Antibody Fv design against an XRE family transcriptional regulator

The target, an XRE family transcriptional regulator from Rhodospirillales, possibly one domain of it: MILQSAYGILSHVGVCNTKAQFSRDWLGASPSYFTSMEARQRQPNMMVLMGLAARLELLVDRLAGDPRYQDQRGLLERLLGDLWDDMRARALAAAPKCRAAGLCQ

The starting binder, its heavy (H:) and light (L:) chains each numbered sequentially: VH: QVQLQQWGAGLLKPSETLSLTCGVYGESFSGNYWSWVRQPPGKRLEWIGEINHSGFAYYHPSLKSRVTISLDMSKNQFSLNLTSVTAADTAVYFCARISREFISRLDPWGQGTLVTVSS VL: DIQMTQSPSFVSASVGDRVTITCRASQGGYARVAWYQQKPGKAPKLVIYAAILLQSGVPSRFSGSGSGTEFTLTISSLQPEDFATYYCQHRSNDWSFGQGTKLEIK

In silico complex, binder last:
Amino acid sequence: MILQSAYGILSHVGVCNTKAQFSRDWLGASPSYFTSMEARQRQPNMMVLMGLAARLELLVDRLAGDPRYQDQRGLLERLLGDLWDDMRARALAAAPKCRAAGLCQ
Amino acid sequence: QVQLQQWGAGLLKPSETLSLTCGVYGESFSGNYWSWVRQPPGKRLEWIGEINHSGFAYYHPSLKSRVTISLDMSKNQFSLNLTSVTAADTAVYFCARISREFISRLDPWGQGTLVTVSS
Amino acid sequence: DIQMTQSPSFVSASVGDRVTITCRASQGGYARVAWYQQKPGKAPKLVIYAAILLQSGVPSRFSGSGSGTEFTLTISSLQPEDFATYYCQHRSNDWSFGQGTKLEIK
Repeated sequence: MILQSAYGILSHVGVCNTKAQFSRDWLGASPSYFTSMEARQRQPNMMVLMGLAARLELLVDRLAGDPRYQDQRGLLERLLGDLWDDMRARALAAAPKCRAAGLCQ
Repeated sequence: QVQLQQWGAGLLKPSETLSLTCGVYGESFSGNYWSWVRQPPGKRLEWIGEINHSGFAYYHPSLKSRVTISLDMSKNQFSLNLTSVTAADTAVYFCARISREFISRLDPWGQGTLVTVSS
Repeated sequence: DIQMTQSPSFVSASVGDRVTITCRASQGGYARVAWYQQKPGKAPKLVIYAAILLQSGVPSRFSGSGSGTEFTLTISSLQPEDFATYYCQHRSNDWSFGQGTKLEIK
């Protein structure tokens, strides 16, 4: 699950210590949101994913040019890329006319 | 279209350093990620590592102590060094592009280089 | 990290058959699965990415499906050029490939 990857990386980087904090501060949701999604193997809605992506972009920008955080920034950029891949794939799958017509390639 | 071509020595003795180079043709080097993958004879593909356009390299944990991936922006090339090789490192080695548009896929691939570590 | 397990390891099929290959992830909730075709002596060729999206230039008889832990590659009507080994792949912290499924002519 992309949220598990995000939690793991944000914990490793040191900006997030608990699953409840991740839900509130990074997902903009109730403290139990992440653990509930894990238990049910659900996909978060696009608004949650977009909010996470936006907050990750802000973090990546804050670390820009600081050699002390080169590795952390690299990990966060990889995560941000994966998050965008998931969002684009889901958006494209939800548009049947685009697939049939080839207009959204 | 983008093409990857690779070269380097294919026959090594144990303890030597594997060194391969991948040249990128038909596209600017910047903006993409670049990876190395290997395939031991008759076995599955194994990802080795990747490097982004900023020089951040990320390696498979089992190889991290022996592997270096480097960029040469002026030649539009990237390289793989794997030190202290053993027979277990015998494989076909491939370079591959990770496109910035969808980073969860490898396309295109280089032609492959068989590296044999003799006993 | 994530382990990818393919089944079956081997398929014997005839031209025109429908073939289904399954890949299971050790952890669920991922949609970032790709499928590759590899012929002997050649580099892998991307067929499907993001679990369901067909790579440009790949025939429409190939399709991908799945979510959570289970992902499937389907060839709706097997052609002579489709006999190859197929690998699933996932990316998270590491890239993880399945062990492969060899598709041979019956």

All structures and outcomes here come from computational prediction, and none has been measured.

1. How would binding shift if the binder took on H:F102G? It is predicted to weaken. H:Phe102, in CDR-H3, rests against Asp85 and Arg88 on a target helix (residues without a prefix are always the target's). With glycine there, the model cannot place the binder reliably. Losing the ring probably removes useful contact surface, and glycine may also loosen the loop. The starting binder remains the working design.

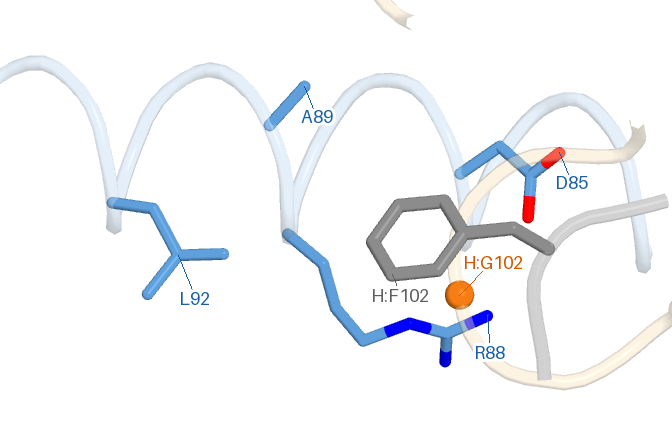
H:F102G overlaid on the earlier pose near Asp85, Arg88, Ala89 and Leu92, with the old side chain gray, the new one orange and target residues blue. Here and below, any dashes link polar atoms that lie close in one sampled model; some don't hold up in repeat predictions, and the text doesn't count them.

2. Does H:F102N/L:R91K make the binder less effective? Yes, the prediction is weaker binding, so both edits are dropped. Asparagine puts a small polar group in place of the ring at H:102. L:Arg91, in CDR-L3, forms a salt bridge with Asp82 while lying near the like-charged Arg78; lysine keeps the charge but lacks arginine's broad hydrogen-bonding tip. No dependable pose emerges, and either edit could be responsible.

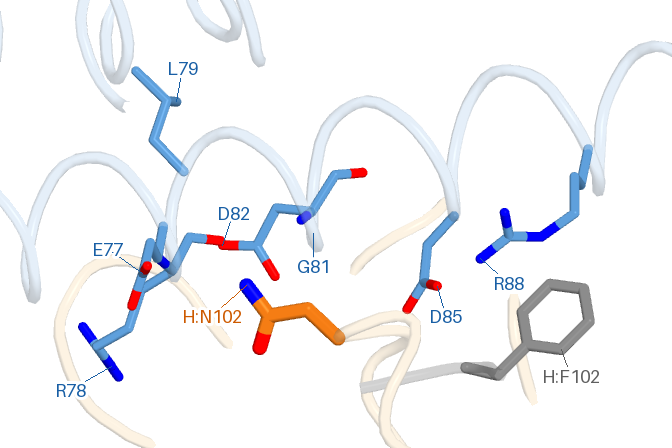
H:F102N overlaid on the earlier pose, with Arg78, Asp82, Asp85 and Arg88 among the target residues shown.

3. How does the L:G29R/L:L53S candidate compare with the working design? It is expected to bind more weakly and is set aside. L:Gly29, in CDR-L1, only grazes Met1, Gln41 and Gln43, while L:Leu53, in CDR-L2, lies against Ala89 and Leu92. The candidate's placement is uncertain. Serine may cover that nonpolar patch poorly, or arginine may be hard to fit where glycine was.

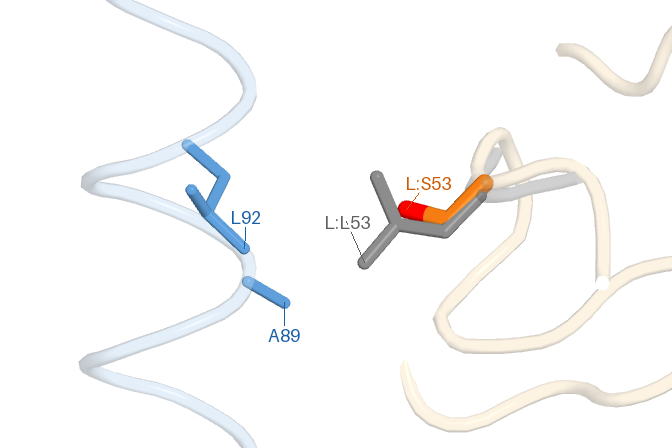
L:L53S overlaid on the earlier pose beside Ala89 and Leu92.

4. Does binding rise after H:F102V/H:I103R? No, computed binding falls, and the working design stands. H:Ile103 sits against Gly81 and Asp82, and its backbone hydrogen-bonds to Asp85. Arginine might seem suited to these acidic neighbors, but the model finds no convincing arrangement. Since the ring at H:102 is lost too, we cannot judge arginine by itself.

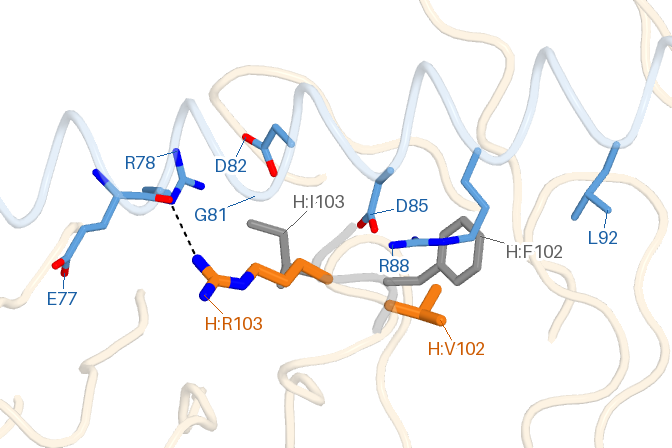
H:F102V/H:I103R near Gly81, Asp82, Asp85 and Arg88.

5. Would L:Y30S leave the target bound more firmly? Yes, much more firmly, according to the prediction. L:Tyr30 in CDR-L1 lay against Met1 and hydrogen-bonded to its backbone; serine instead hydrogen-bonds to Asp86, and the pose shifts. In CDR-H3, the backbone hydrogen bond to Arg88 passes from H:Glu101 to H:Phe102, whose contact with Asp85 is lost. H:Ile103 leaves Gly81 and settles against Arg88 and Ala89. A small hydroxyl side chain seems to let the binder seat itself better along the helix. This candidate becomes the working design.

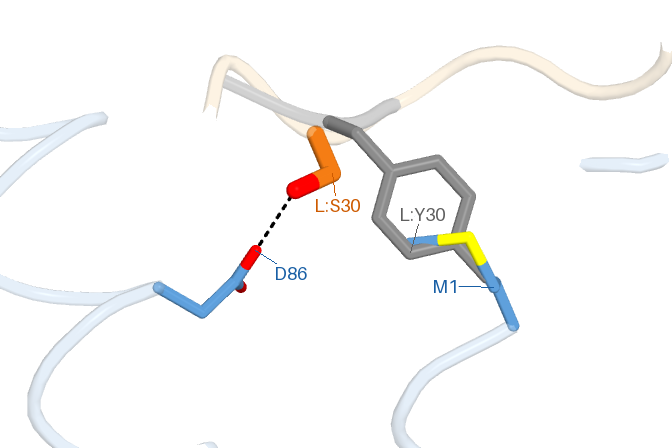
L:Y30S with Met1 and Asp86, the old binder overlaid on the new pose.

6. What would H:Y58L/L:G29Y do to binding? It would likely weaken it, so neither edit is kept. H:Tyr58, in CDR-H2, covers Leu75 and Arg78, whereas leucine reaches only Arg78. L:Gly29 had just brushed the target, and tyrosine there lies against Met1, Gln41, Arg42 and Gln43, with a backbone hydrogen bond to Gln43. These new contacts may not repay the loss at Leu75, or the bulky ring may carry its own cost.

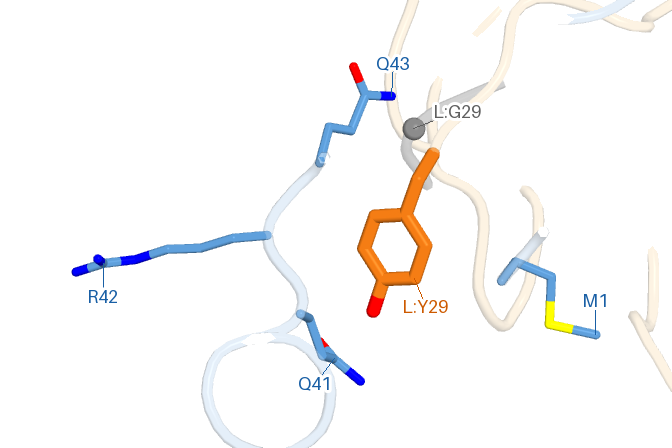
L:G29Y beside Met1, Gln41, Arg42 and Gln43.

7. Is the binder less effective with H:S104K/L:G28D? No, it is predicted to be more effective, and both edits join the working design. H:Ser104 in CDR-H3 hydrogen-bonded to Asp85 through side chain and backbone. Lysine retains the backbone bond, lies along Asp85, forms salt bridges with Asp82 and Asp85, and hydrogen-bonds to the backbone of Gly81. At L:28, glycine's backbone bond to Gln43 gives way to a faint touch from aspartate. A long, positive side chain in an acidic patch is the likelier explanation, though the pairing prevents us from assigning credit.

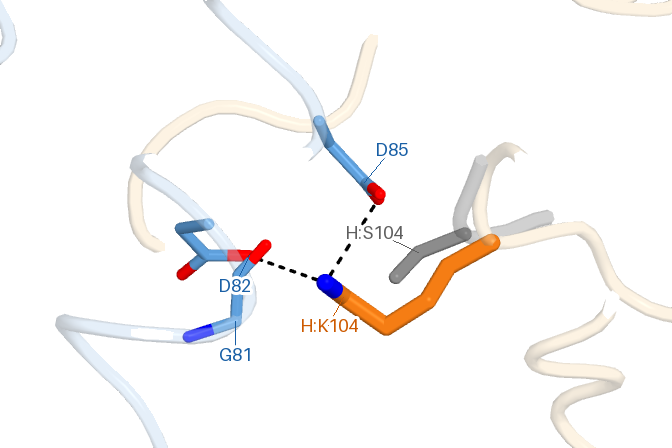
H:S104K with Gly81, Asp82 and Asp85.

8. Where does L:R32S/L:I52Y stand against the working design? Its modelled binding is far weaker, and it is discarded. L:Arg32, in CDR-L1, lies against Asp85 and Asp86 and forms a salt bridge with the latter; L:Ile52, in CDR-L2, contacts Leu92 and Arg99. The candidate has no trustworthy pose. Serine lacks arginine's reach and charge, and tyrosine may crowd the space isoleucine filled.

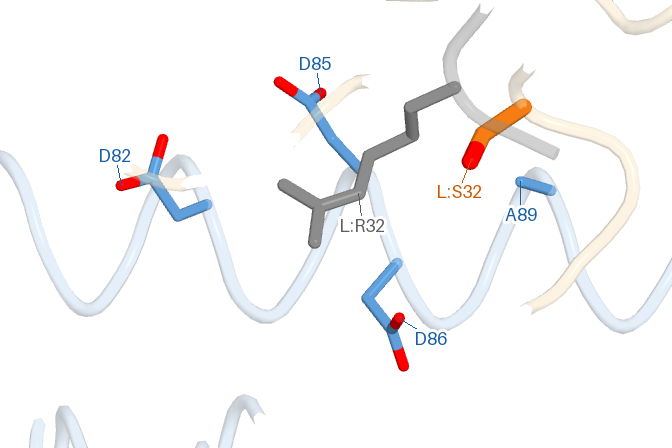
L:R32S near Asp82, Asp85, Asp86 and Ala89.

9. Does H:F56T/H:K104H raise binding? No, predicted binding drops sharply, and we keep the working design. H:Phe56, in CDR-H2, spreads over Asp71, Gly74 and Leu75, a surface threonine is probably too small to cover. Histidine is shorter than lysine and mostly neutral, a poor substitute in the salt bridges to Asp82 and Asp85. The model cannot settle on a pose, and both losses may contribute.

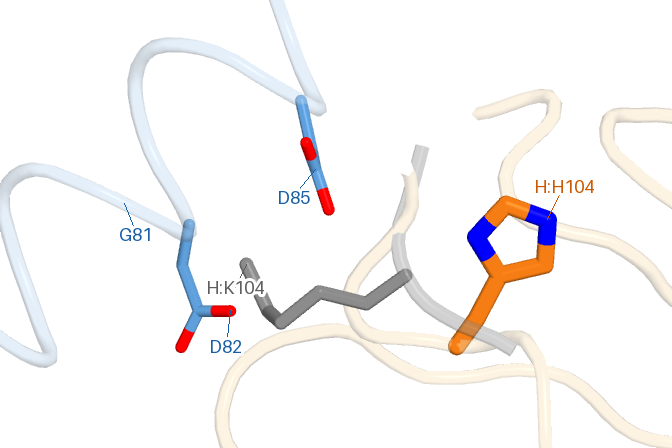
H:K104H overlaid on the earlier pose beside Gly81, Asp82 and Asp85.

10. Is the target held more firmly with L:S92P/L:N93D? No, far less firmly in the model, so the pair is dropped. In CDR-L3, L:Ser92 hardly meets Asp82, but L:Asn93 hydrogen-bonds to Ser5 and, through its backbone, to Arg78. The candidate cannot be placed with confidence. Proline could distort the loop, while aspartate removes a side-chain hydrogen-bond donor and adds negative charge near an acidic surface.

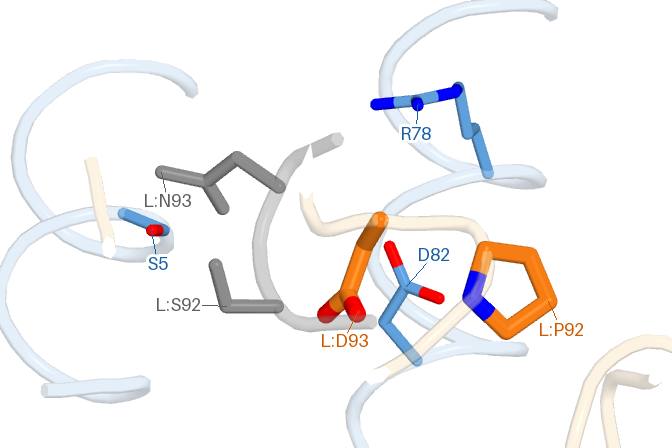
L:S92P/L:N93D overlaid on the earlier pose near Ser5, Arg78 and Asp82.

11. How would binding respond to H:S99N/L:A31G? It would probably strengthen, and both edits are carried forward. Neither serine nor asparagine at H:99, in CDR-H3, keeps steady contact with the target, and L:31 only skims Ala89 as either alanine or glycine. Nearby, L:Gln27 gains a hydrogen bond to the backbone of Met1. The edited residues' own contacts do not explain the result; a subtle adjustment of the loops might.

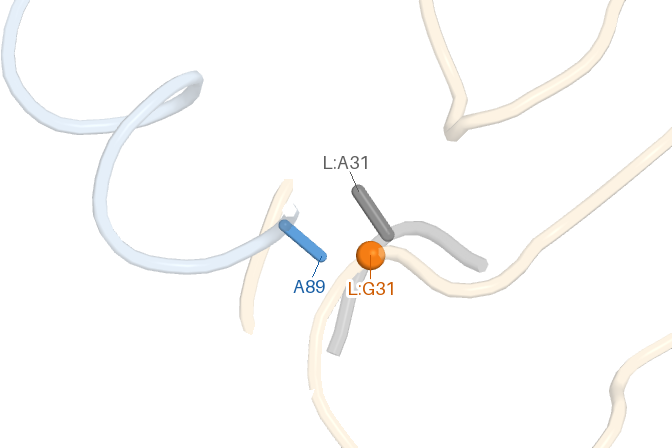
L:A31G beside Ala89.

12. Does L:R32Y make the binder less effective? Yes, it is predicted to be much less effective, and arginine stays. L:Arg32 lay against Asp85 and Asp86, with a salt bridge to Asp86, and the tyrosine candidate yields no reliable pose. Because this edit stands alone, it shows that the position matters. Tyrosine is large but uncharged, which suggests that bulk cannot replace positive charge here.

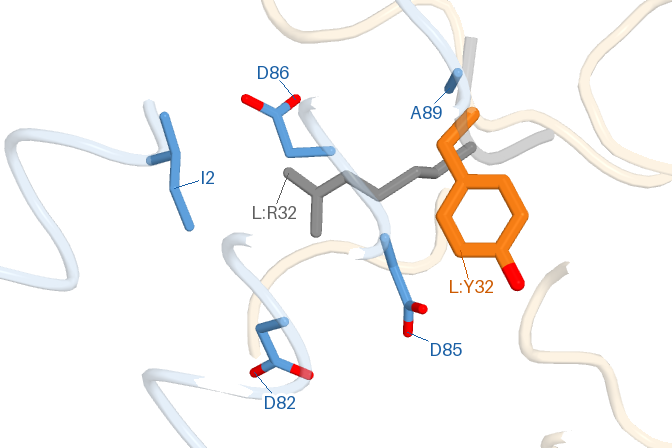
L:R32Y with Ile2, Asp82, Asp85, Asp86 and Ala89.

13. How does L:S30P/L:L53P measure up to the working design? It is expected to bind far more weakly and is not kept. L:Ser30 hydrogen-bonds to Asp86 and nestles against Asp86 and Arg90, while L:Leu53 contacts Leu92. The candidate's position on the target is unresolved. Proline cannot supply serine's hydroxyl or leucine's reach, and it may bend either loop out of shape.

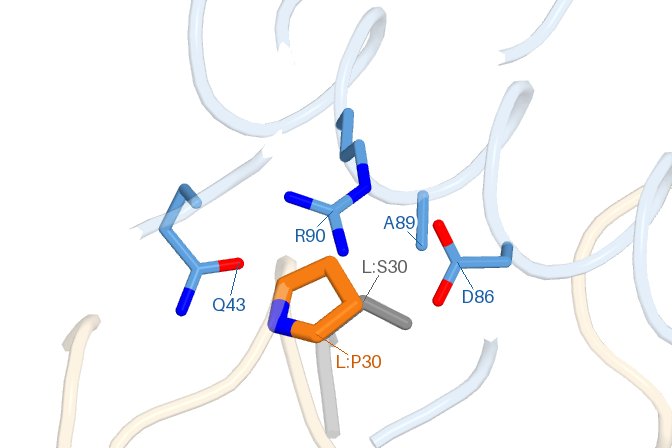
L:S30P near Gln43, Asp86, Ala89 and Arg90.

14. Does binding go up with H:F56V? No, computed binding falls steeply, so phenylalanine stays. Its ring covered Asp71, Gly74 and Leu75, whereas valine merely brushes Gln70. H:Tyr58 gains a hydrogen bond to the backbone of Gly74, but H:Lys104 no longer lies snugly against Asp85. Hydrophobic character alone appears insufficient: a broad, flat ring probably suits the shallow surface that Gly74 leaves on the helix.

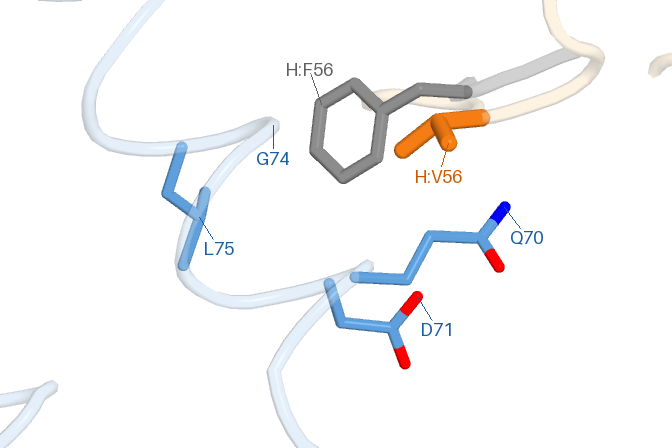
H:F56V with Gln70, Asp71, Gly74 and Leu75.

15. Would L:R32G/L:S92G secure the target more firmly? No, the predicted hold is much weaker, and the working design is unchanged. Glycine removes the side chain with which L:Arg32 engages Asp85 and Asp86, while L:Ser92 had only a marginal contact with Asp82 to lose. No credible pose results. Losing arginine is the likelier cause, given the tyrosine result, although added loop flexibility may contribute.

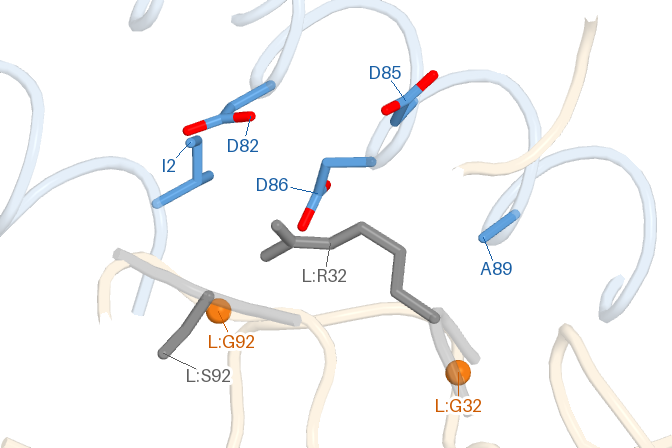
L:R32G/L:S92G near Ile2, Asp82, Asp85, Asp86 and Ala89.

The best design is candidate 11, which carries H:S99N/H:S104K/L:G28D/L:Y30S/L:A31G. It has a confidently modelled interface and is predicted to bind far better than the starting binder.

Its sequence: VH: QVQLQQWGAGLLKPSETLSLTCGVYGESFSGNYWSWVRQPPGKRLEWIGEINHSGFAYYHPSLKSRVTISLDMSKNQFSLNLTSVTAADTAVYFCARINREFIKRLDPWGQGTLVTVSS VL: DIQMTQSPSFVSASVGDRVTITCRASQDGSGRVAWYQQKPGKAPKLVIYAAILLQSGVPSRFSGSGSGTEFTLTISSLQPEDFATYYCQHRSNDWSFGQGTKLEIK

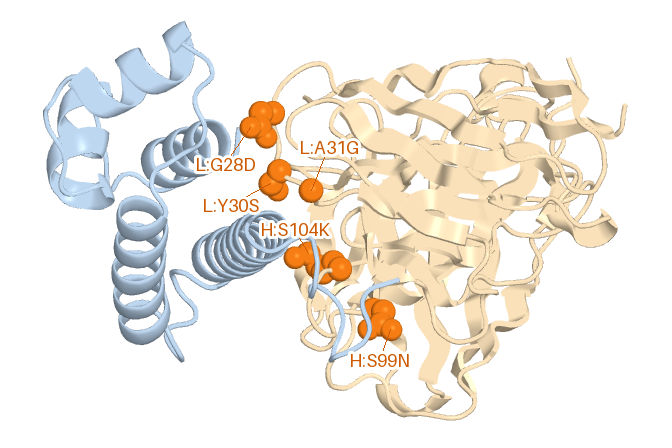
The whole final complex, with the target pale blue, the binder pale orange and side chains that differ from the start as orange spheres.

What does this target want from a binder? The predictions favor positive side chains facing its acidic helical surface: H:Lys104 at Asp82 and Asp85, L:Arg32 at Asp86, and L:Arg91 at Asp82. Beside them, they favor a small hydrogen-bonding residue, L:Ser30, at Asp86. The target's arginines take acidic partners, with H:Glu50 meeting Arg78 and, in the final model, L:Asp28 meeting Arg90 and Gln43. L:Asn93 and L:Gln27 add hydrogen bonds near the target's N-terminus.

The predictions also favor aromatic rings at H:56 and H:58, over the stretch from Asp71 to Arg78, and at H:102, against Arg88. Aliphatic side chains cover the rest, with H:Ile103 at Ala89, and L:Ile52 and L:Leu53 at Leu92. The clearest things to avoid, each tested alone, are tyrosine at L:30 or L:32, valine at H:56 and glycine at H:102. Prolines in the light-chain loops and smaller residues at H:58 or L:53 also look unfavorable, though they were tested only alongside other edits.